The target was a bacterial HEPN domain-containing protein. Its site was a glutamate-rich surface of helices and loops, with some exposed hydrophobic side chains. All structures and outcomes here came from a structure prediction model, with nothing measured at the bench.

Target sequence: MPGAPQDWLARAKSDLALARLPLPADAFYEDLCFHAQQAAEKALKAVYQYHGWTFRYTHDLEELVTGLERKGLAVPPEVGEAIVLTAFAWESRYPGISEPVGEEEYRDAIRHAQAVVAWAEREIGV

Starting minibinder, 63 residues: FTFAEVEEVFARLSDAGKLVVYLQARIRVRERRANGDGGVSPREVYREVLEEAYRRYFARLRR

Predicted structure:
Amino acid sequence: MPGAPQDWLARAKSDLALARLPLPADAFYEDLCFHAQQAAEKALKAVYQYHGWTFRYTHDLEELVTGLERKGLAVPPEVGEAIVLTAFAWESRYPGISEPVGEEEYRDAIRHAQAVVAWAEREIGV
Amino acid sequence: FTFAEVEEVFARLSDAGKLVVYLQARIRVRERRANGDGGVSPREVYREVLEEAYRRYFARLRR
Repeated sequence: MPGAPQDWLARAKSDLALARLPLPADAFYEDLCFHAQQAAEKALKAVYQYHGWTFRYTHDLEELVTGLERKGLAVPPEVGEAIVLTAFAWESRYPGISEPVGEEEYRDAIRHAQAVVAWAEREIGV
Repeated sequence: FTFAEVEEVFARLSDAGKLVVYLQARIRVRERRANGDGGVSPREVYREVLEEAYRRYFARLRR
């Protein structure tokens, strides 16, 4: 979906809202963490669009963060730490590929996603 | 995946190898926090795992 930086950021906030829902019966934290990864990914892409920079359609958050750094943007350390969310883009599609996500790791995922979204908001002035 | 399978997948399928590196990094962060290292940096752990995979790959080539 091509769009203005604000459209990308709105979608990031939507994913963050979904990630923060109370865990439904029969749901898994991995499902919520998928949305945390999507929130971070879209927030980073919003920053690219704001600067008029291109990016690959990828789930790899390290690639996206590094790309911004190579363009000379100061990316806060707490945003860089969110690259660990990348694995959640694929985990829910492959049950059993890794250990289950517990509540503590889920809260860390939310903290990471929130940091990226908040930074993107500051970067693009919203 | 065994560690040998991780190295083989990483070398052949860039995206699949990245996934395995991220999964290993996630596990290592969890283990370090469980062992009392609350200051662990996930991004630094990711880079450690990736570098180890590259070193092991190059070691195999030298044999």

On the binder's second helix, Tyr22 lay against target Asp60, Ile83, Thr86 and Ala87, while Lys18, Arg26, Arg30 and Arg33 paired with the target's acidic side chains. The third helix brought Pro42, Arg43 and Tyr46 to the area around target Glu81 and Ile83. Each trial mutated the best design so far, called the template.

## Trial 1: L19R, L23F

L19R and L23F, both in helix 2, made the design more likely to bind, by the model. Leu19 had touched target Ala87, Trp90 and Ile97; arginine kept Trp90 and formed a salt bridge with Glu91, which binder Arg26 gave up. Position 23 shifted from target Ile97 and Ser98 to Ser98 and Glu99, and Arg26 gained a hydrogen bond to the backbone of target Pro100. Extra positive charge plausibly suited this acidic patch, though neither mutation was tested alone. Both were kept.

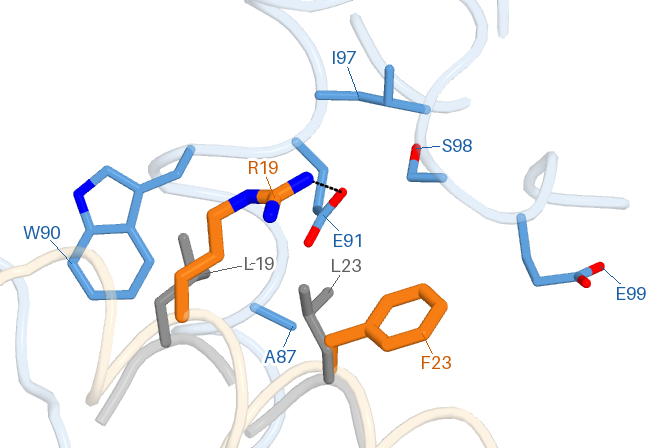
L19R and L23F near target Trp90, Glu91 and Glu99, with old side chains gray, new ones orange and target residues blue. Only one of the repeated predictions is pictured each time, with dashes for its possible hydrogen bonds; some don't hold up in repeat predictions, and the text doesn't count them.

## Trial 2: R12E, F23Y

R12E with F23Y left the predicted chance of binding about the same. Position 12 had no steady partner either way. Tyr23 hydrogen-bonded to the backbone of target Glu99, but binder Arg19 lost its bridge to target Glu91, perhaps cancelling any gain. The template stayed.

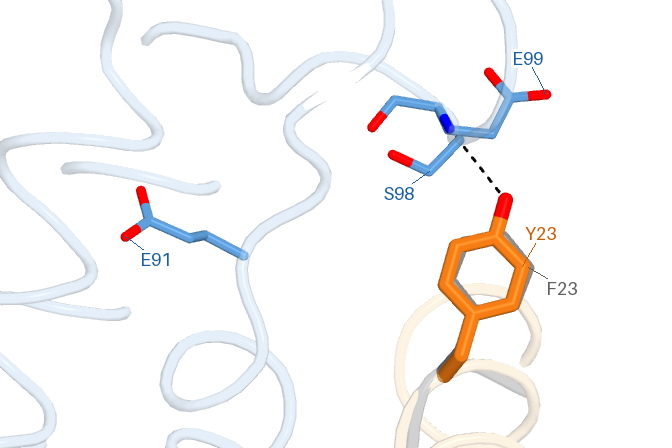
F23Y beside target Glu91, Ser98 and Glu99.

## Trial 3: D15V, Y46K

With D15V and Y46K, the model found binding far less likely, and the pair was dropped. Asp15 had rested on target Trp90, and Tyr46 on target Glu62 and Ile83. The variant could not be placed reliably, so its contacts were unknown. A flexible, charged lysine may have been a poor substitute for a ring covering isoleucine.

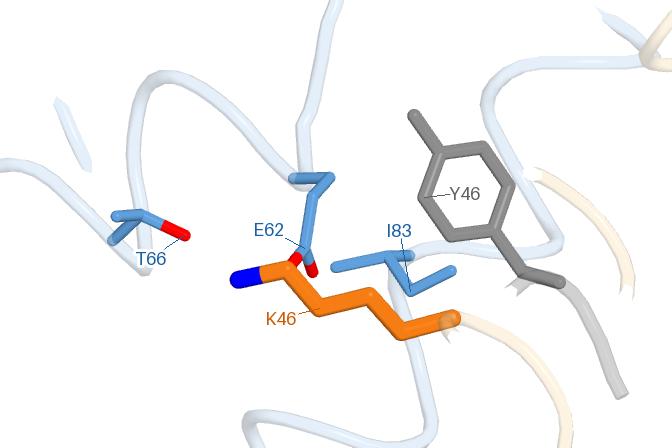
Y46K overlaid on the template's pose, near target Glu62, Thr66 and Ile83.

## Trial 4: Y22F, R43M

Y22F plus R43M made predicted binding much less likely, leaving no trustworthy pose. Tyr22 had hydrogen-bonded to target Asp60 and the Glu62 backbone, while Arg43 had formed salt bridges with target Glu62 and Glu69. Phenylalanine lacks the hydroxyl and methionine the charge, so either loss could have been responsible. Neither mutation was kept.

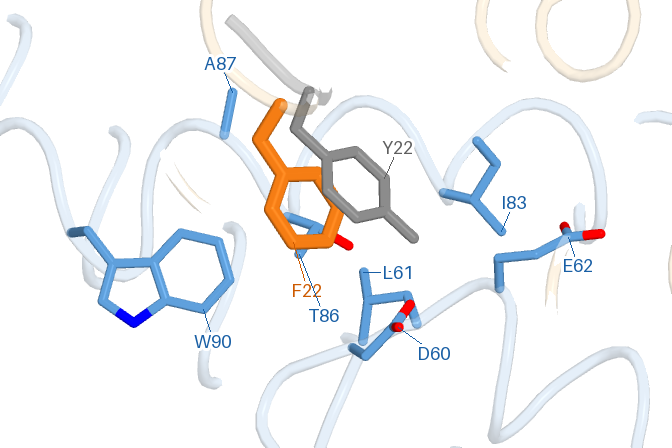
Y22F superimposed on the template's pose, among target Asp60, Glu62, Ile83 and Trp90.

## Trial 5: R30H, R43K

The R30H and R43K variant was far less likely to bind, by the model, and was discarded. Arg30 had engaged target Glu99, Glu105 and the Pro100 backbone, and Arg43 had bridged target Glu62 and Glu69. No dependable complex emerged. Histidine is shorter and mostly neutral, and lysine lacks arginine's broad hydrogen-bonding head, so either might have broken these networks.

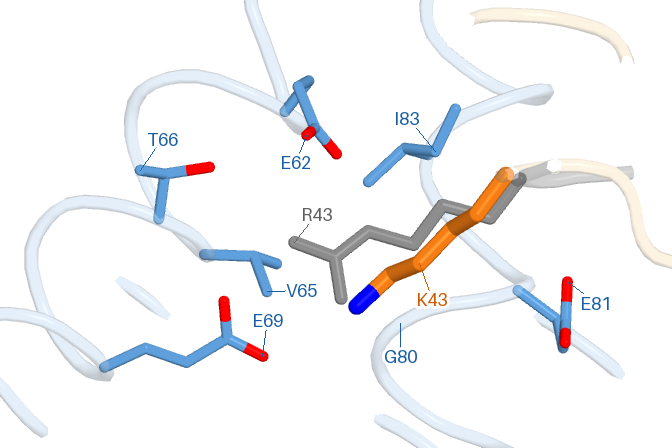
R43K laid onto the template's pose, near target Glu62, Glu69 and Glu81.

## Trial 6: A4D, E7L, A11F

A4D, E7L and A11F in helix 1 raised the modelled likelihood of binding. Ala4 had only grazed target Arg70, whereas Asp4 formed a salt bridge with it, as did binder Glu8. Leu7 made little contact but removed a negative charge beside target Glu62, which now paired with binder Arg47. Phe11 reached target Glu62, Glu63 and Thr66, where alanine had made no lasting contact. Charge matching and added packing could both have helped, and all three mutations entered the template.

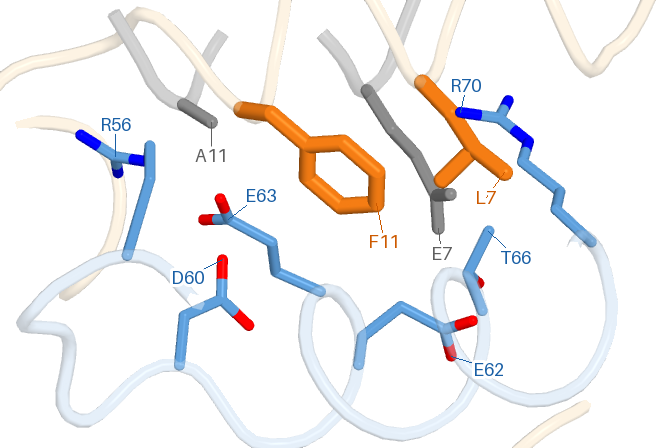
A11F and E7L facing target Glu62, Glu63, Thr66 and Arg70.

## Trial 7: R33K, Y46F

After R33K and Y46F, the model judged the design more likely to bind. Lys33 kept arginine's salt bridge to target Asp108, and Phe46 sat on target Glu62 and Ile83 as tyrosine had, suggesting the hydroxyl was dispensable. The contacts did not explain the gain. Both mutations were carried forward.

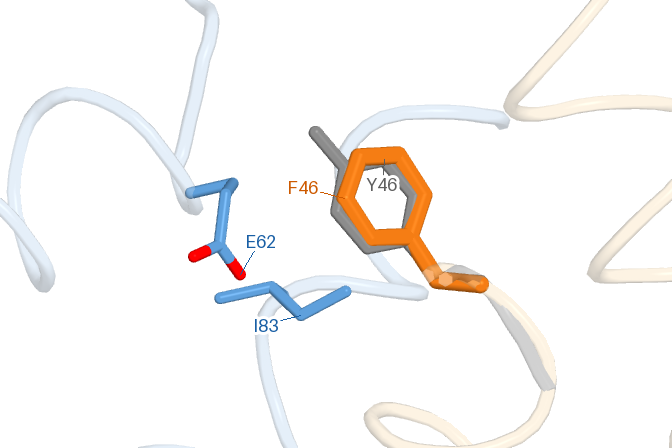
Y46F against target Glu62 and Ile83.

## Trial 8: A16L, F23E, E31A

A16L, F23E and E31A made no real difference to predicted binding. Positions 16 and 31 stayed out of steady contact. Phe23 had leaned on target Glu99; Glu23 hydrogen-bonded to that residue's backbone and to target Ser98. Binder Arg26 lost its bond to target Pro100, possibly an even trade. The template was unchanged.

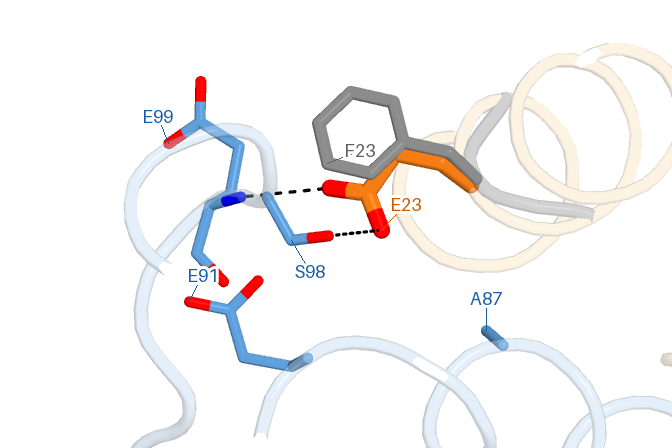
F23E near target Glu91, Ser98 and Glu99.

## Trial 9: D15V, V20I

Carrying D15V and V20I, the design was about as likely to bind as the template, by the model, and was not adopted. Valine lay against target Trp90 as aspartate had, and position 20 found no regular partner. This tolerance pointed to Y46K as the likelier cause of the drop in trial 3, although the template had since changed.

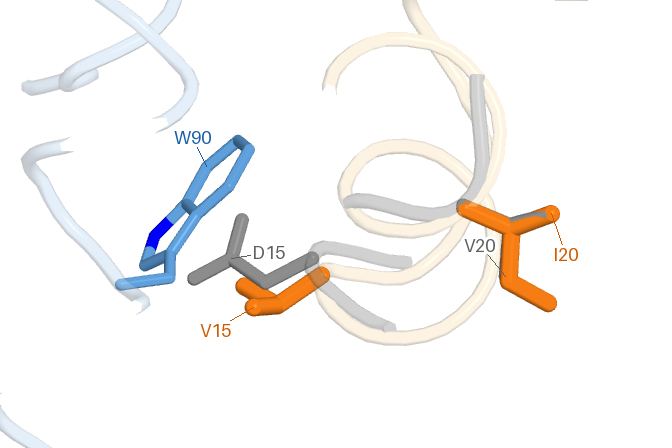
D15V and V20I with target Trp90.

## Trial 10: D15V, I27L

Pairing D15V with I27L left the modelled odds of binding level. Position 15 still touched target Trp90, and leucine took over isoleucine's contact with target Glu99. Similar packing apparently offered nothing new, so the template stood.

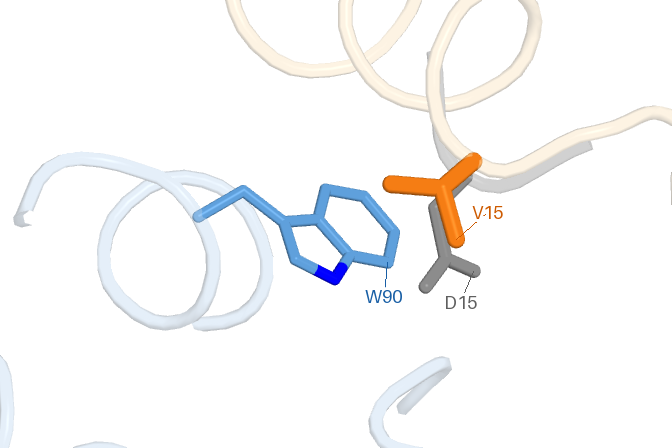
D15V next to target Trp90.

## Trial 11: F23K, R43Y

F23K and R43Y made binding less likely, by the model, and were rejected. Lys23 exchanged contact with target Glu99 for a hydrogen bond to the Ile97 backbone. Tyr43 held on to target Glu81 and Ile83 but lost arginine's bridges to Glu62 and Glu69. Binder Arg30 and Arg47 also lost bridges, to target Glu105 and Glu62 respectively. Poorer charge pairing was a plausible cause.

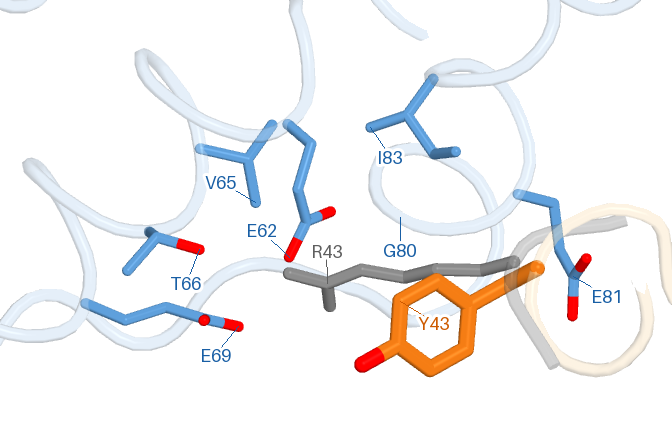
R43Y among target Glu62, Glu69, Glu81 and Ile83.

## Trial 12: F23E, R62P

The model rated F23E with R62P about as likely to bind as the template, which was retained. Glu23 touched target Ser98 and bonded to the Glu99 backbone, while binder Arg26 lost its bond to target Pro100. Binder position 62, near the chain's end, had no stable contact before or after.

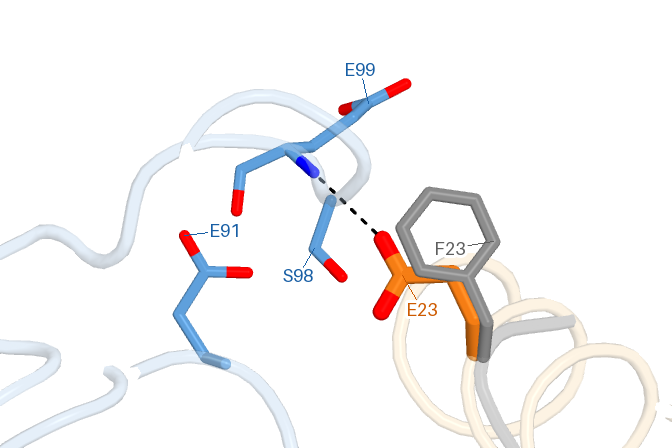
F23E alongside target Glu91, Ser98 and Glu99.

## Trial 13: R30T, R47H

R30T and R47H sharply lowered the predicted likelihood of binding and were set aside. Arg30 had tied together target Glu99, Pro100 and Glu105, and Arg47 had paired with target Glu62. The variant's placement was too uncertain to read, but both replacements probably lacked the necessary reach and charge. As in trial 5, Arg30's share could not be separated.

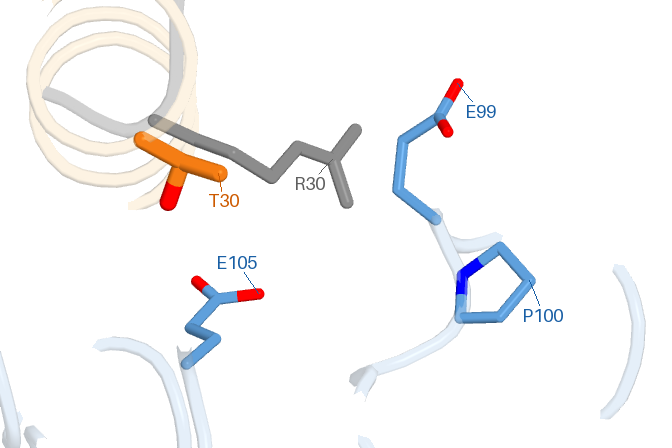
R30T overlaid on the template's pose, by target Glu99, Pro100 and Glu105.

## Trial 14: F23L, P42M, E44Q

Together, F23L, P42M and E44Q left the design less likely to bind, by the model. Leu23 lost target Glu99 and only brushed nearby residues. Met42 kept proline's contact with target Val84 but met Glu81 through a backbone hydrogen bond instead of packing, and Gln44 lost a faint contact there. Binder Arg26 also lost contacts with target Ala87, Glu99 and Pro100, so a looser fit may have mattered. None was kept.

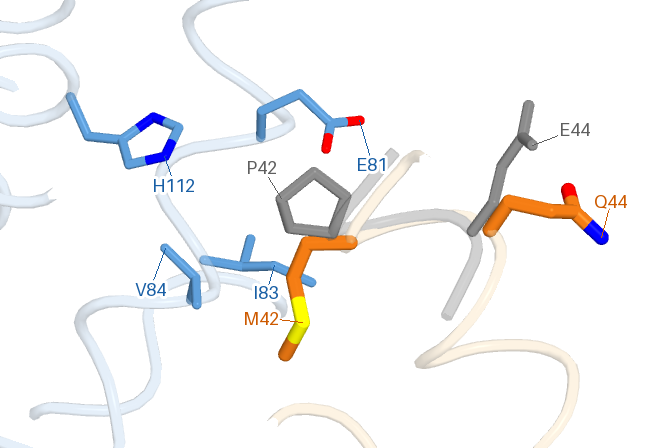
P42M and E44Q near target Glu81, Ile83 and Val84.

## Trial 15: D15V, F23E

Combining D15V and F23E scarcely moved the predicted chance of binding, and the template remained. Val15 preserved the contact with target Trp90. Glu23 bonded to the backbone of target Glu99, again seemingly offset by binder Arg26 releasing target Pro100.

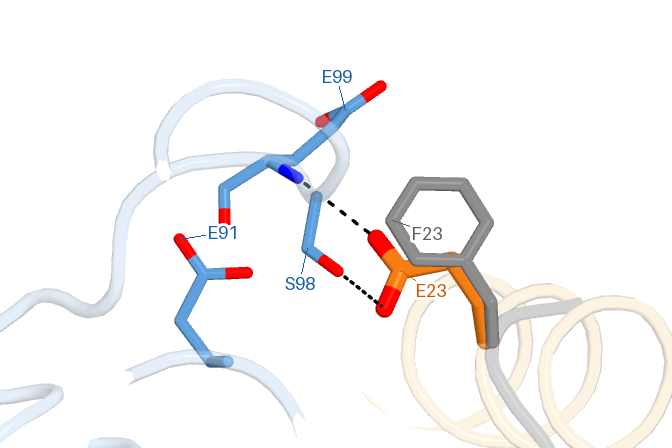
F23E with target Glu91, Ser98 and Glu99.

## Trial 16: F23E, G38E

F23E and G38E made binding neither more nor less likely, by the model. Binder loop position 38 had no consistent target contact as either residue. Glu23 gained the backbone bond to target Glu99, and binder Arg26 lost its own to target Pro100. Neither mutation was adopted.

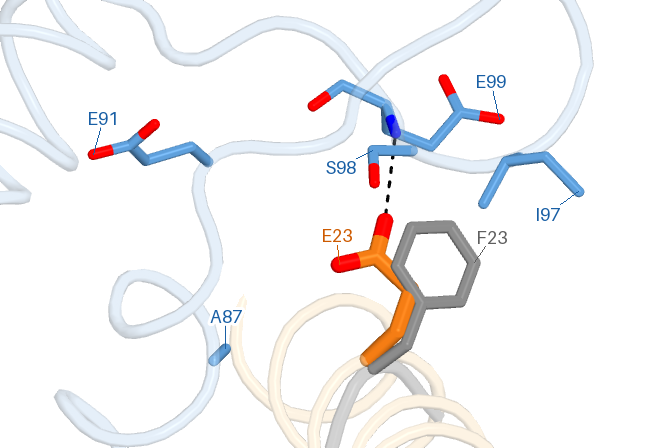
F23E beside target Ile97, Ser98 and Glu99.

## What the predictions favored

The best design came from trial 7 and carried A4D, E7L, A11F, L19R, L23F, R33K and Y46F. By the model, it was far more likely to bind than the start, with a confidently predicted interface.

Final sequence: FTFDEVLEVFFRLSDAGKRVVYFQARIRVRERKANGDGGVSPREVFREVLEEAYRRYFARLRR

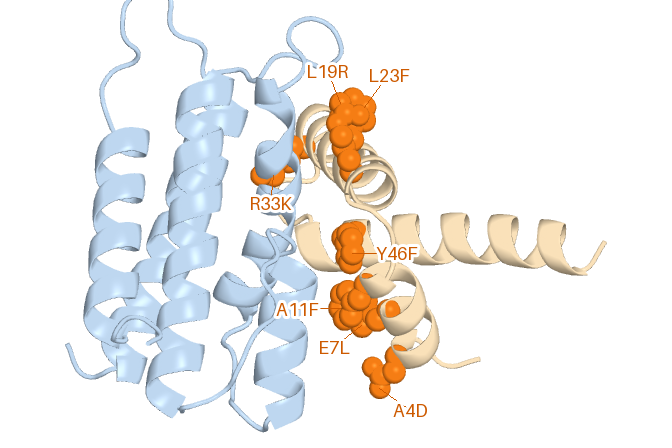
The final complex, with the target pale blue, the binder pale orange and mutated side chains as orange spheres.

The predictions favored long, positive side chains facing the target's acids: binder Lys18, Arg19, Arg26, Arg30, Lys33, Arg43 and Arg47. Between them sat binder aromatics, with Tyr22 and Phe46 over target Ile83 and Phe11 against target Thr66. Helix 1 did best with acids facing target Arg70 and a neutral residue at position 7. Binder position 15 tolerated valine, and position 23 accepted phenylalanine, tyrosine or glutamate.

The changes to avoid were replacing binder Arg43 or Arg30, since every such variant fared worse in the model, and putting lysine at position 46. Replacing Tyr22, Pro42 or Arg47, or placing lysine or leucine at position 23, also accompanied predicted losses. All of these came alongside other mutations, so their individual costs remained inferences.